# Nanobody design review: 3-deoxy-manno-octulosonate cytidylyltransferase

The target was bacterial 3-deoxy-manno-octulosonate cytidylyltransferase.

Target sequence: MTATACYGIIPARYDSSRFPGKPLADIQGRPMFWHVWHRASLCPQLQQVVLATDDGRIAEAAHALDVPYVMTRSDHPSGTDRVFEAATLLQLDEDAVVVNIQGDEPALEPRMLSELVRPFAEDAAVQVTTLARAISPQQAACPDVVKVVCTAGGDALYFSRAAIPYCRDGQSGAPCMGHVGLYAFRYQALRRFTQLEQSVLERTEKLEQLRLLENNIPIRVVETAYRTHGVDRPGDIDVIINMIRENEG

Starting nanobody, numbered sequentially along the chain: EVQLVESGGGLVKPGGSLRLSCAASGFTSSIVSMAWFRQAPGKEREFVSAINRRGSTHYVDSVKGRFTISRDNAKNSLYLQMNSLRAEDTAVYYCAAERLAPNKKEQNQYWGQGTLVTVSS

All structures and effects on binding were computed, and none was tested by experiment.

## H to D at position 58

In the binder's CDR2, H58 lay against target D54 and M71 and hydrogen-bonded to the backbone of target T72. The aspartate variant's predicted affinity was far lower than that of the starting design, which remained the incumbent. D58 kept only the M71 contact. Losing the hydrogen bond and placing a negative charge near target D54 probably both hurt.

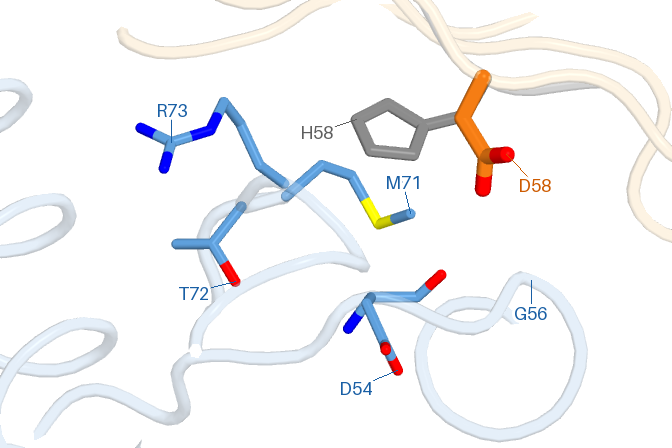
H to D at position 58, with the old side chain gray, the new one orange, and target residues including D54, M71 and T72 blue. Throughout, dashed lines are the polar contacts of just the one model drawn; only those that persist from model to model count as bonds in the text.

## S to N at position 33 and E to F at position 98

Binder S33 had no steady contact, while E98 touched target P68 and Y69 and bonded to the Y69 backbone. With both substitutions in place, the target was predicted to be engaged better, and this variant became the incumbent.

N33 hydrogen-bonded to the backbone of target M71. F98 gave up the glutamate's bond but covered target V50, P68, Y69, V70 and L90, a largely hydrophobic patch that plausibly suited a ring better than a charge. Binder P102 lost its backbone bond to target Q47. The gain could not be assigned to either substitution alone.

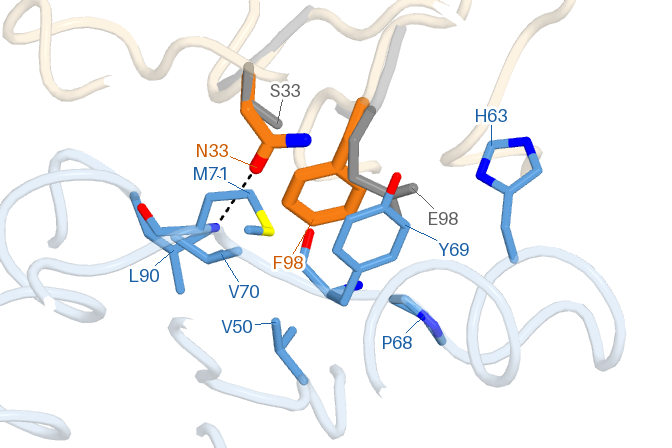
S to N at position 33 and E to F at position 98, with target V50, P68, Y69, V70, M71 and L90.

## S to G at position 30

S30, in the binder's CDR1, only grazed target Q91. As far as predicted binding went, glycine was neutral, and it was not kept. G30 made no lasting contact, suggesting that the serine had contributed little.

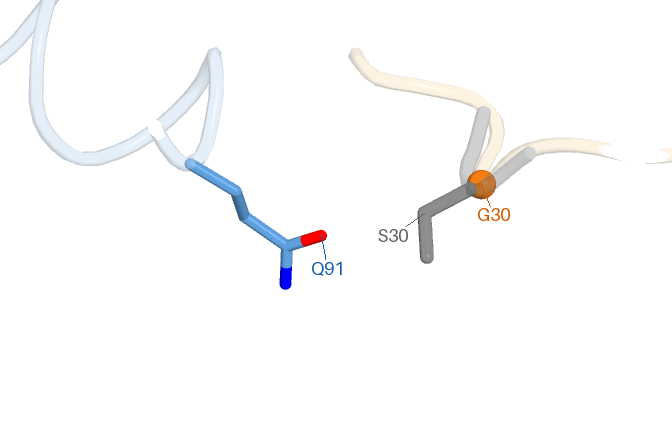
S to G at position 30, with target Q91.

## N to F at position 103

Binder N103 bonded to target Q48 through its own backbone. Once phenylalanine was in the sequence, computed affinity was about unchanged, and the incumbent stayed. F103 made the same bond, so the side chain apparently mattered little.

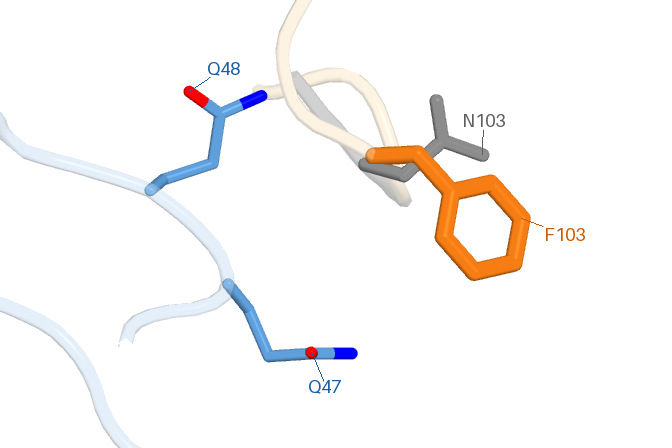
N to F at position 103, with target Q47 and Q48.

## S to T at position 56

S56, in the binder's CDR2, made only glancing contact with target R73. The threonine variant was expected to bind more tightly than the incumbent and replaced it. T56 rested against R73, probably helped by its added methyl group. Elsewhere, binder H58 gained a bond to the backbone of target D54, while binder V32 lost contact with target L90.

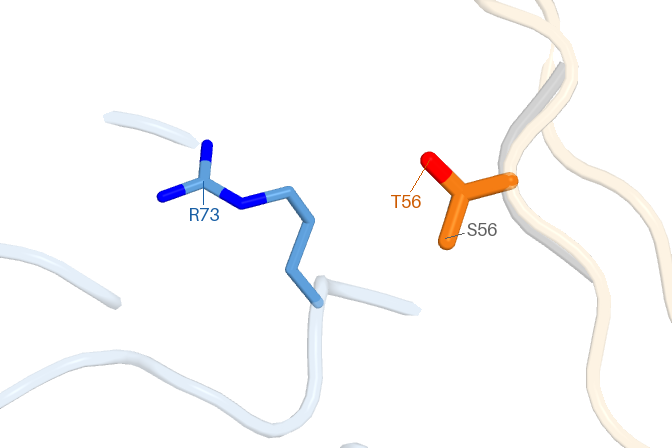
S to T at position 56, with target R73.

## S to L at position 30

In the new incumbent, S30 hydrogen-bonded to target Q91. The leucine variant's modelled grip was about as tight as before, so serine stayed. L30 leaned on Q91 without the bond, and binder V32 regained target L90. As with glycine, the position seemed tolerant.

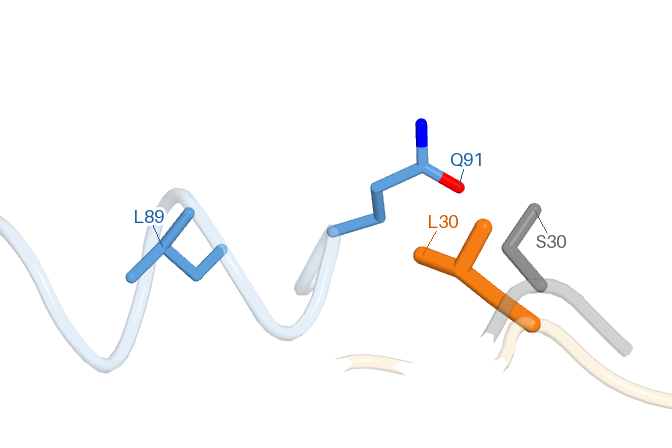
S to L at position 30, with target L89 and Q91.

## A to K at position 101

The backbone of A101, in the binder's CDR3, bonded to target Q48. Predicted affinity for the lysine variant fell far below the incumbent's, and it was dropped. K101 kept the bond and added packing against Q48, but hydrogen bonds disappeared between binder N103 and target Q48, binder K104 and the target S41 backbone, and binder S30 and target Q91. The long, charged side chain may have unsettled the loop.

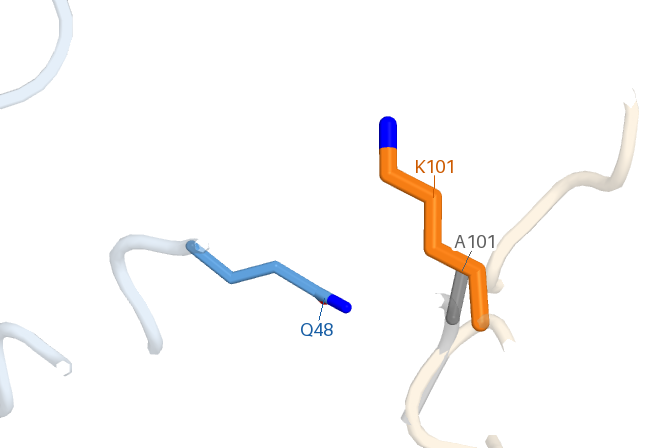
A to K at position 101, with target Q48.

## A to R at position 35 and N to Q at position 52

Binder A35 scarcely reached target Y69, while N52 bonded to the backbone of target M71 and touched target L89. With both substitutions in place, modelled engagement was far worse than the incumbent's, and neither was kept.

R35 packed against target Y69 and hydrogen-bonded to it and to target H63, and Q52 preserved the asparagine's contacts. However, binder N33 lost its bond to target M71, V32 its contact with target V70, and S30 its bond to target Q91. The extra bulk may have displaced CDR1, though neither substitution was tested alone.

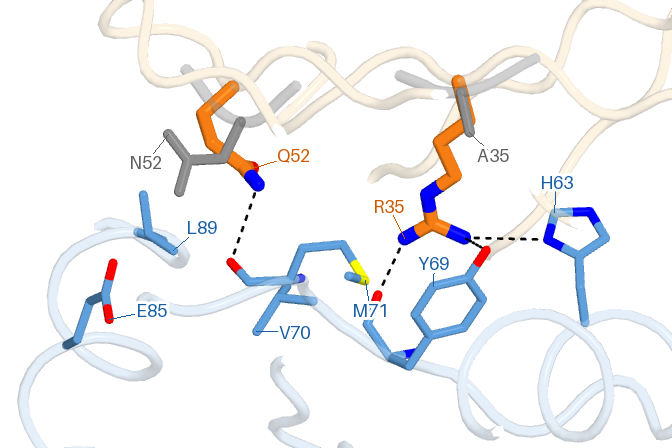
A to R at position 35 and N to Q at position 52, with target H63, Y69, M71 and L89.

## L to F at position 100

Binder L100 sat against target Y7, Q48 and L90. For binding the target, phenylalanine was predicted to be neutral, and leucine stayed. F100 also reached target V50 and L92, and binder K104 gained contact with Q48, while binder S30 lost its bond to target Q91. Leucine perhaps already supplied enough hydrophobic cover.

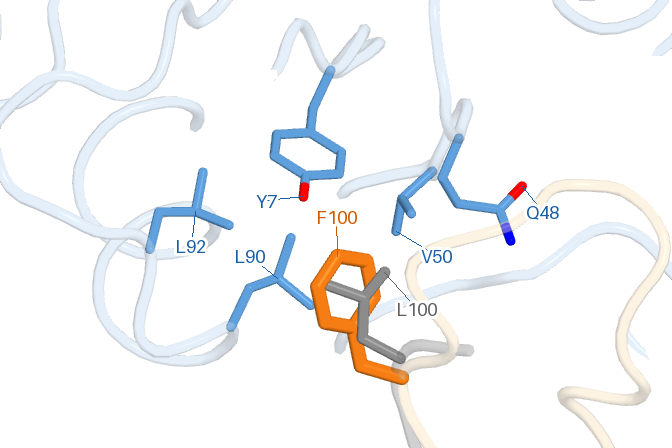
L to F at position 100, with target Y7, Q48, V50, L90 and L92.

## A to V at position 101

Valine replaced binder A101, whose backbone bonded to target Q48. Once it was in the sequence, predicted affinity was lower, so alanine was retained. V101 lost the bond and merely brushed Q48, and a bond between the backbones of binder K104 and target Q47 also disappeared. Together with the lysine result, this suggested that larger side chains here disturbed the loop's fit.

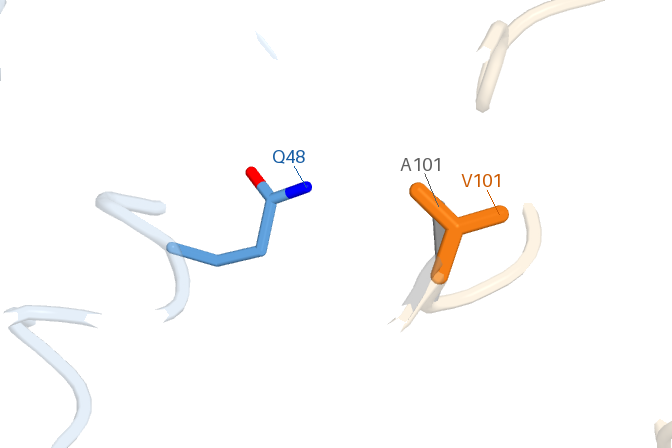
A to V at position 101, with target Q48.

## N to Y at position 52

Binder N52 bonded to the target M71 backbone and lay against target L89. The tyrosine variant was expected to bind far more weakly than the incumbent and was discarded. It could not be placed reliably on the target, so its contacts offered no explanation. The ring may simply have been too large.

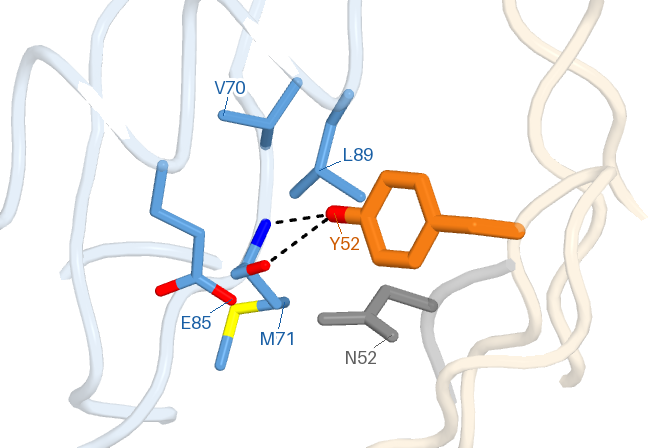
N to Y at position 52, with target V70, M71, E85 and L89.

## P to K at position 102 and Q to A at position 109

In the binder's CDR3, P102 skimmed target Q47. Q109 touched target H63 and Y69 and hydrogen-bonded to H63 and the target V67 backbone. The double variant's predicted grip was neither clearly tighter nor looser, and the incumbent stood.

K102 hardly touched target Q47 and Q48, while A109 lay against target H63 and D66. The binder backbone gained bonds from N108 and A109 to D66 and from Y110 to H63. These may have offset the loss of the glutamate's bonds and of contacts at binder S30, V32 and F47.

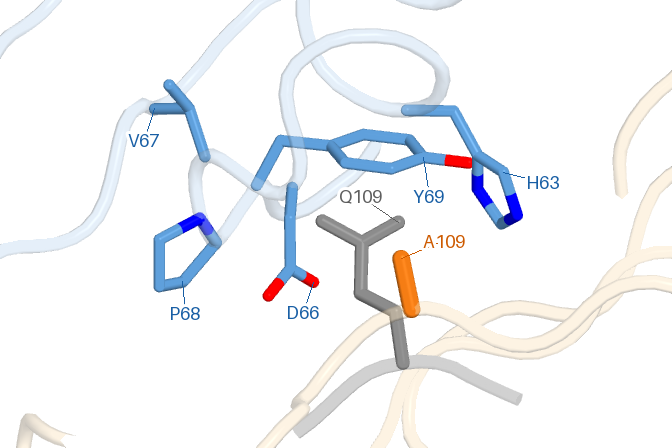
Q to A at position 109, with target H63, D66, V67 and Y69.

## N to L at position 33

N33, in the binder's CDR1, touched target V70 and M71 and bonded to the M71 backbone. The leucine variant's computed affinity was lower than the incumbent's, and it was set aside. L33 touched target Y69 and M71, but its side chain could not hydrogen-bond, which likely explained the decline. Binder A50 also lost contact with M71, although binder V32 and K104 gained some packing.

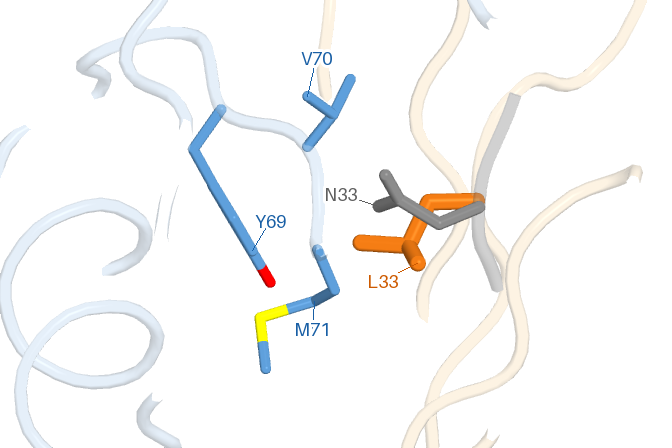
N to L at position 33, with target Y69, V70 and M71.

## N to I at position 33

Isoleucine replaced the same asparagine, with its bond to the target M71 backbone. With it in place, the target was predicted to be engaged far worse, and N33 stayed. I33 still touched target V70 and M71 but lacked the bond. Binder A50 again lost M71, and binder H58 lost its bond to target D54. Branching near the backbone may have made isoleucine harder to accommodate than leucine.

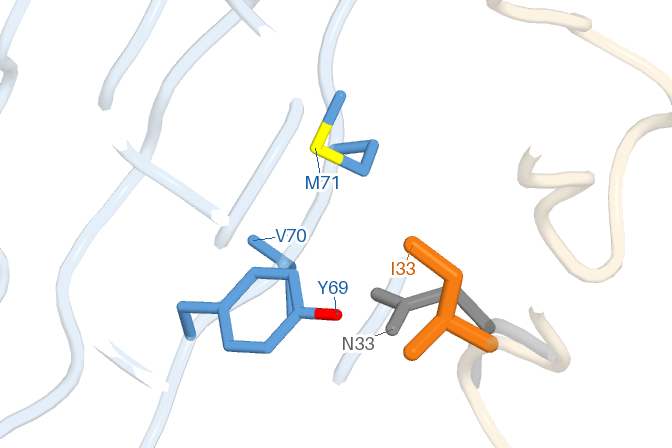
N to I at position 33, with target Y69, V70 and M71.

## Q to M at position 109

Binder Q109 bonded to target H63 and V67 and touched target Y69. As far as modelled binding went, methionine was neutral, and it was not adopted. M109 lay along target H63, P68 and Y69 without hydrogen bonds, and binder V32 regained target L90. Nonpolar contact apparently made up for the lost bonds.

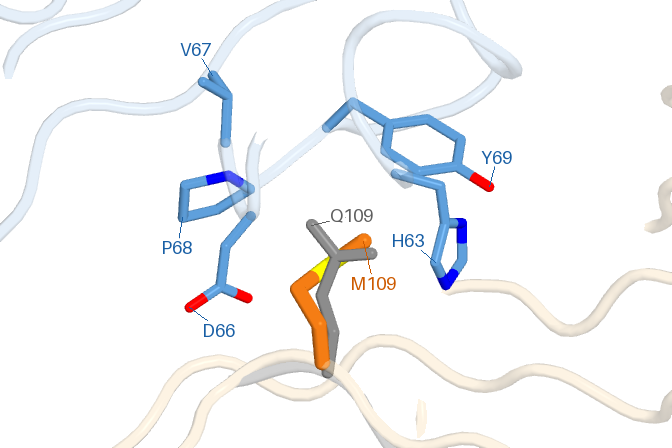
Q to M at position 109, with target H63, P68 and Y69.

## R to K at position 53 and Q to Y at position 109

Binder R53 touched target L89 and Q91 and bonded to the latter, while Q109 engaged target H63, V67 and Y69. Once both substitutions were in the sequence, predicted affinity was lower, and the incumbent remained.

K53 kept the arginine's contacts and added a bond to the L89 backbone. Y109 covered target H63, P68 and Y69, exchanging the glutamine's bonds for a bond to the Y69 backbone. Binder S30, F98 and K104 lost interactions with target Q91, V50 and S41, respectively. The ring may have shifted CDR3, but the effects of the two substitutions could not be separated.

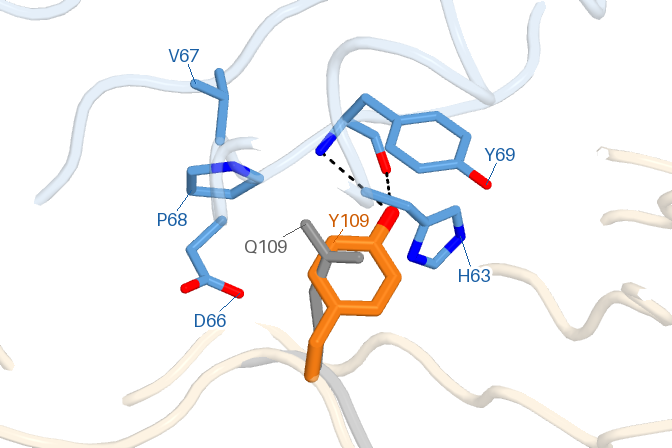
Q to Y at position 109, with target H63, P68 and Y69.

## Q to N at position 109

Asparagine shortened binder Q109, which had bonded to target H63 and the target V67 backbone. This variant was expected to bind more tightly and became the incumbent.

N109 bonded to the backbones of target A62 and V67, touched target H63, D66 and Y69, and bonded through its own backbone to D66. The shorter amide plausibly let the loop approach closely while keeping side-chain hydrogen bonds. Framework changes may also have helped: binder R45 formed a salt bridge with target E60, F37 reached target A59, and F47 exchanged A59 for target M71. Binder H58 lost its bond to target D54, and F98 its contact with target V50.

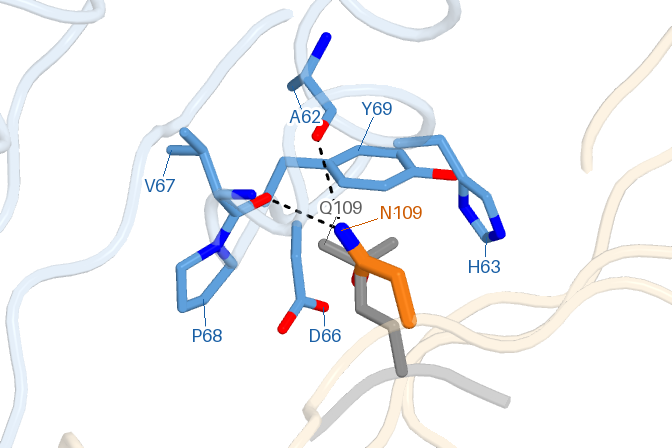
Q to N at position 109, with target A62, H63, D66, V67 and Y69.

## The final design

The best design carried S to N at position 33, S to T at position 56, E to F at position 98 and Q to N at position 109. It was predicted to bind far better than the starting nanobody, and its interface was modelled with confidence.

Final sequence: EVQLVESGGGLVKPGGSLRLSCAASGFTSSIVNMAWFRQAPGKEREFVSAINRRGTTHYVDSVKGRFTISRDNAKNSLYLQMNSLRAEDTAVYYCAAFRLAPNKKEQNNYWGQGTLVTVSS

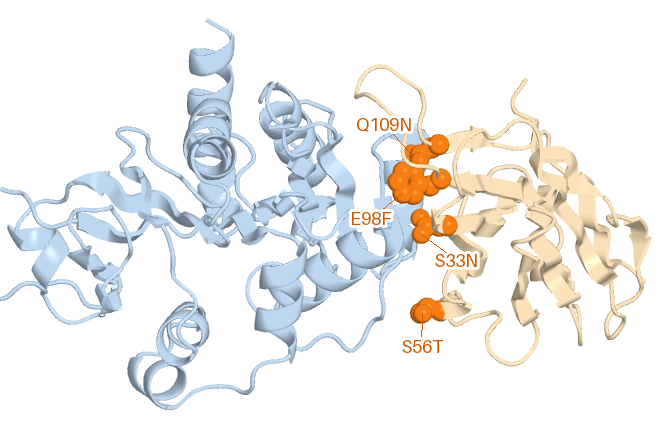
The whole final complex, with the target pale blue, the binder pale orange and side chains that differ from the start as orange spheres.

## What this target wants from a binder

The predictions favored compact polar side chains that hydrogen-bonded to the target's backbone: binder N33 and N52 at target M71, H58 at target T72, and N109 at target A62 and V67. Around these, they favored T56 against target R73 and hydrophobic cover near target L90, supplied by F98 (introduced together with N33) and either leucine or phenylalanine at position 100. In CDR3, a small A101 appeared to preserve the loop's hydrogen bonds to the target between S41 and Q48. Binder positions 30 and 103 tolerated the substitutions tried but gained nothing.

The predictions disfavored aspartate at binder position 58, aliphatic residues at 33, larger residues at 101 and tyrosine at 52. They also disfavored the pairs R35 with Q52 and K53 with Y109. Extra contacts at a substituted residue were a poor guide on their own, since several variants gained them while losing interactions elsewhere and were predicted to bind more weakly.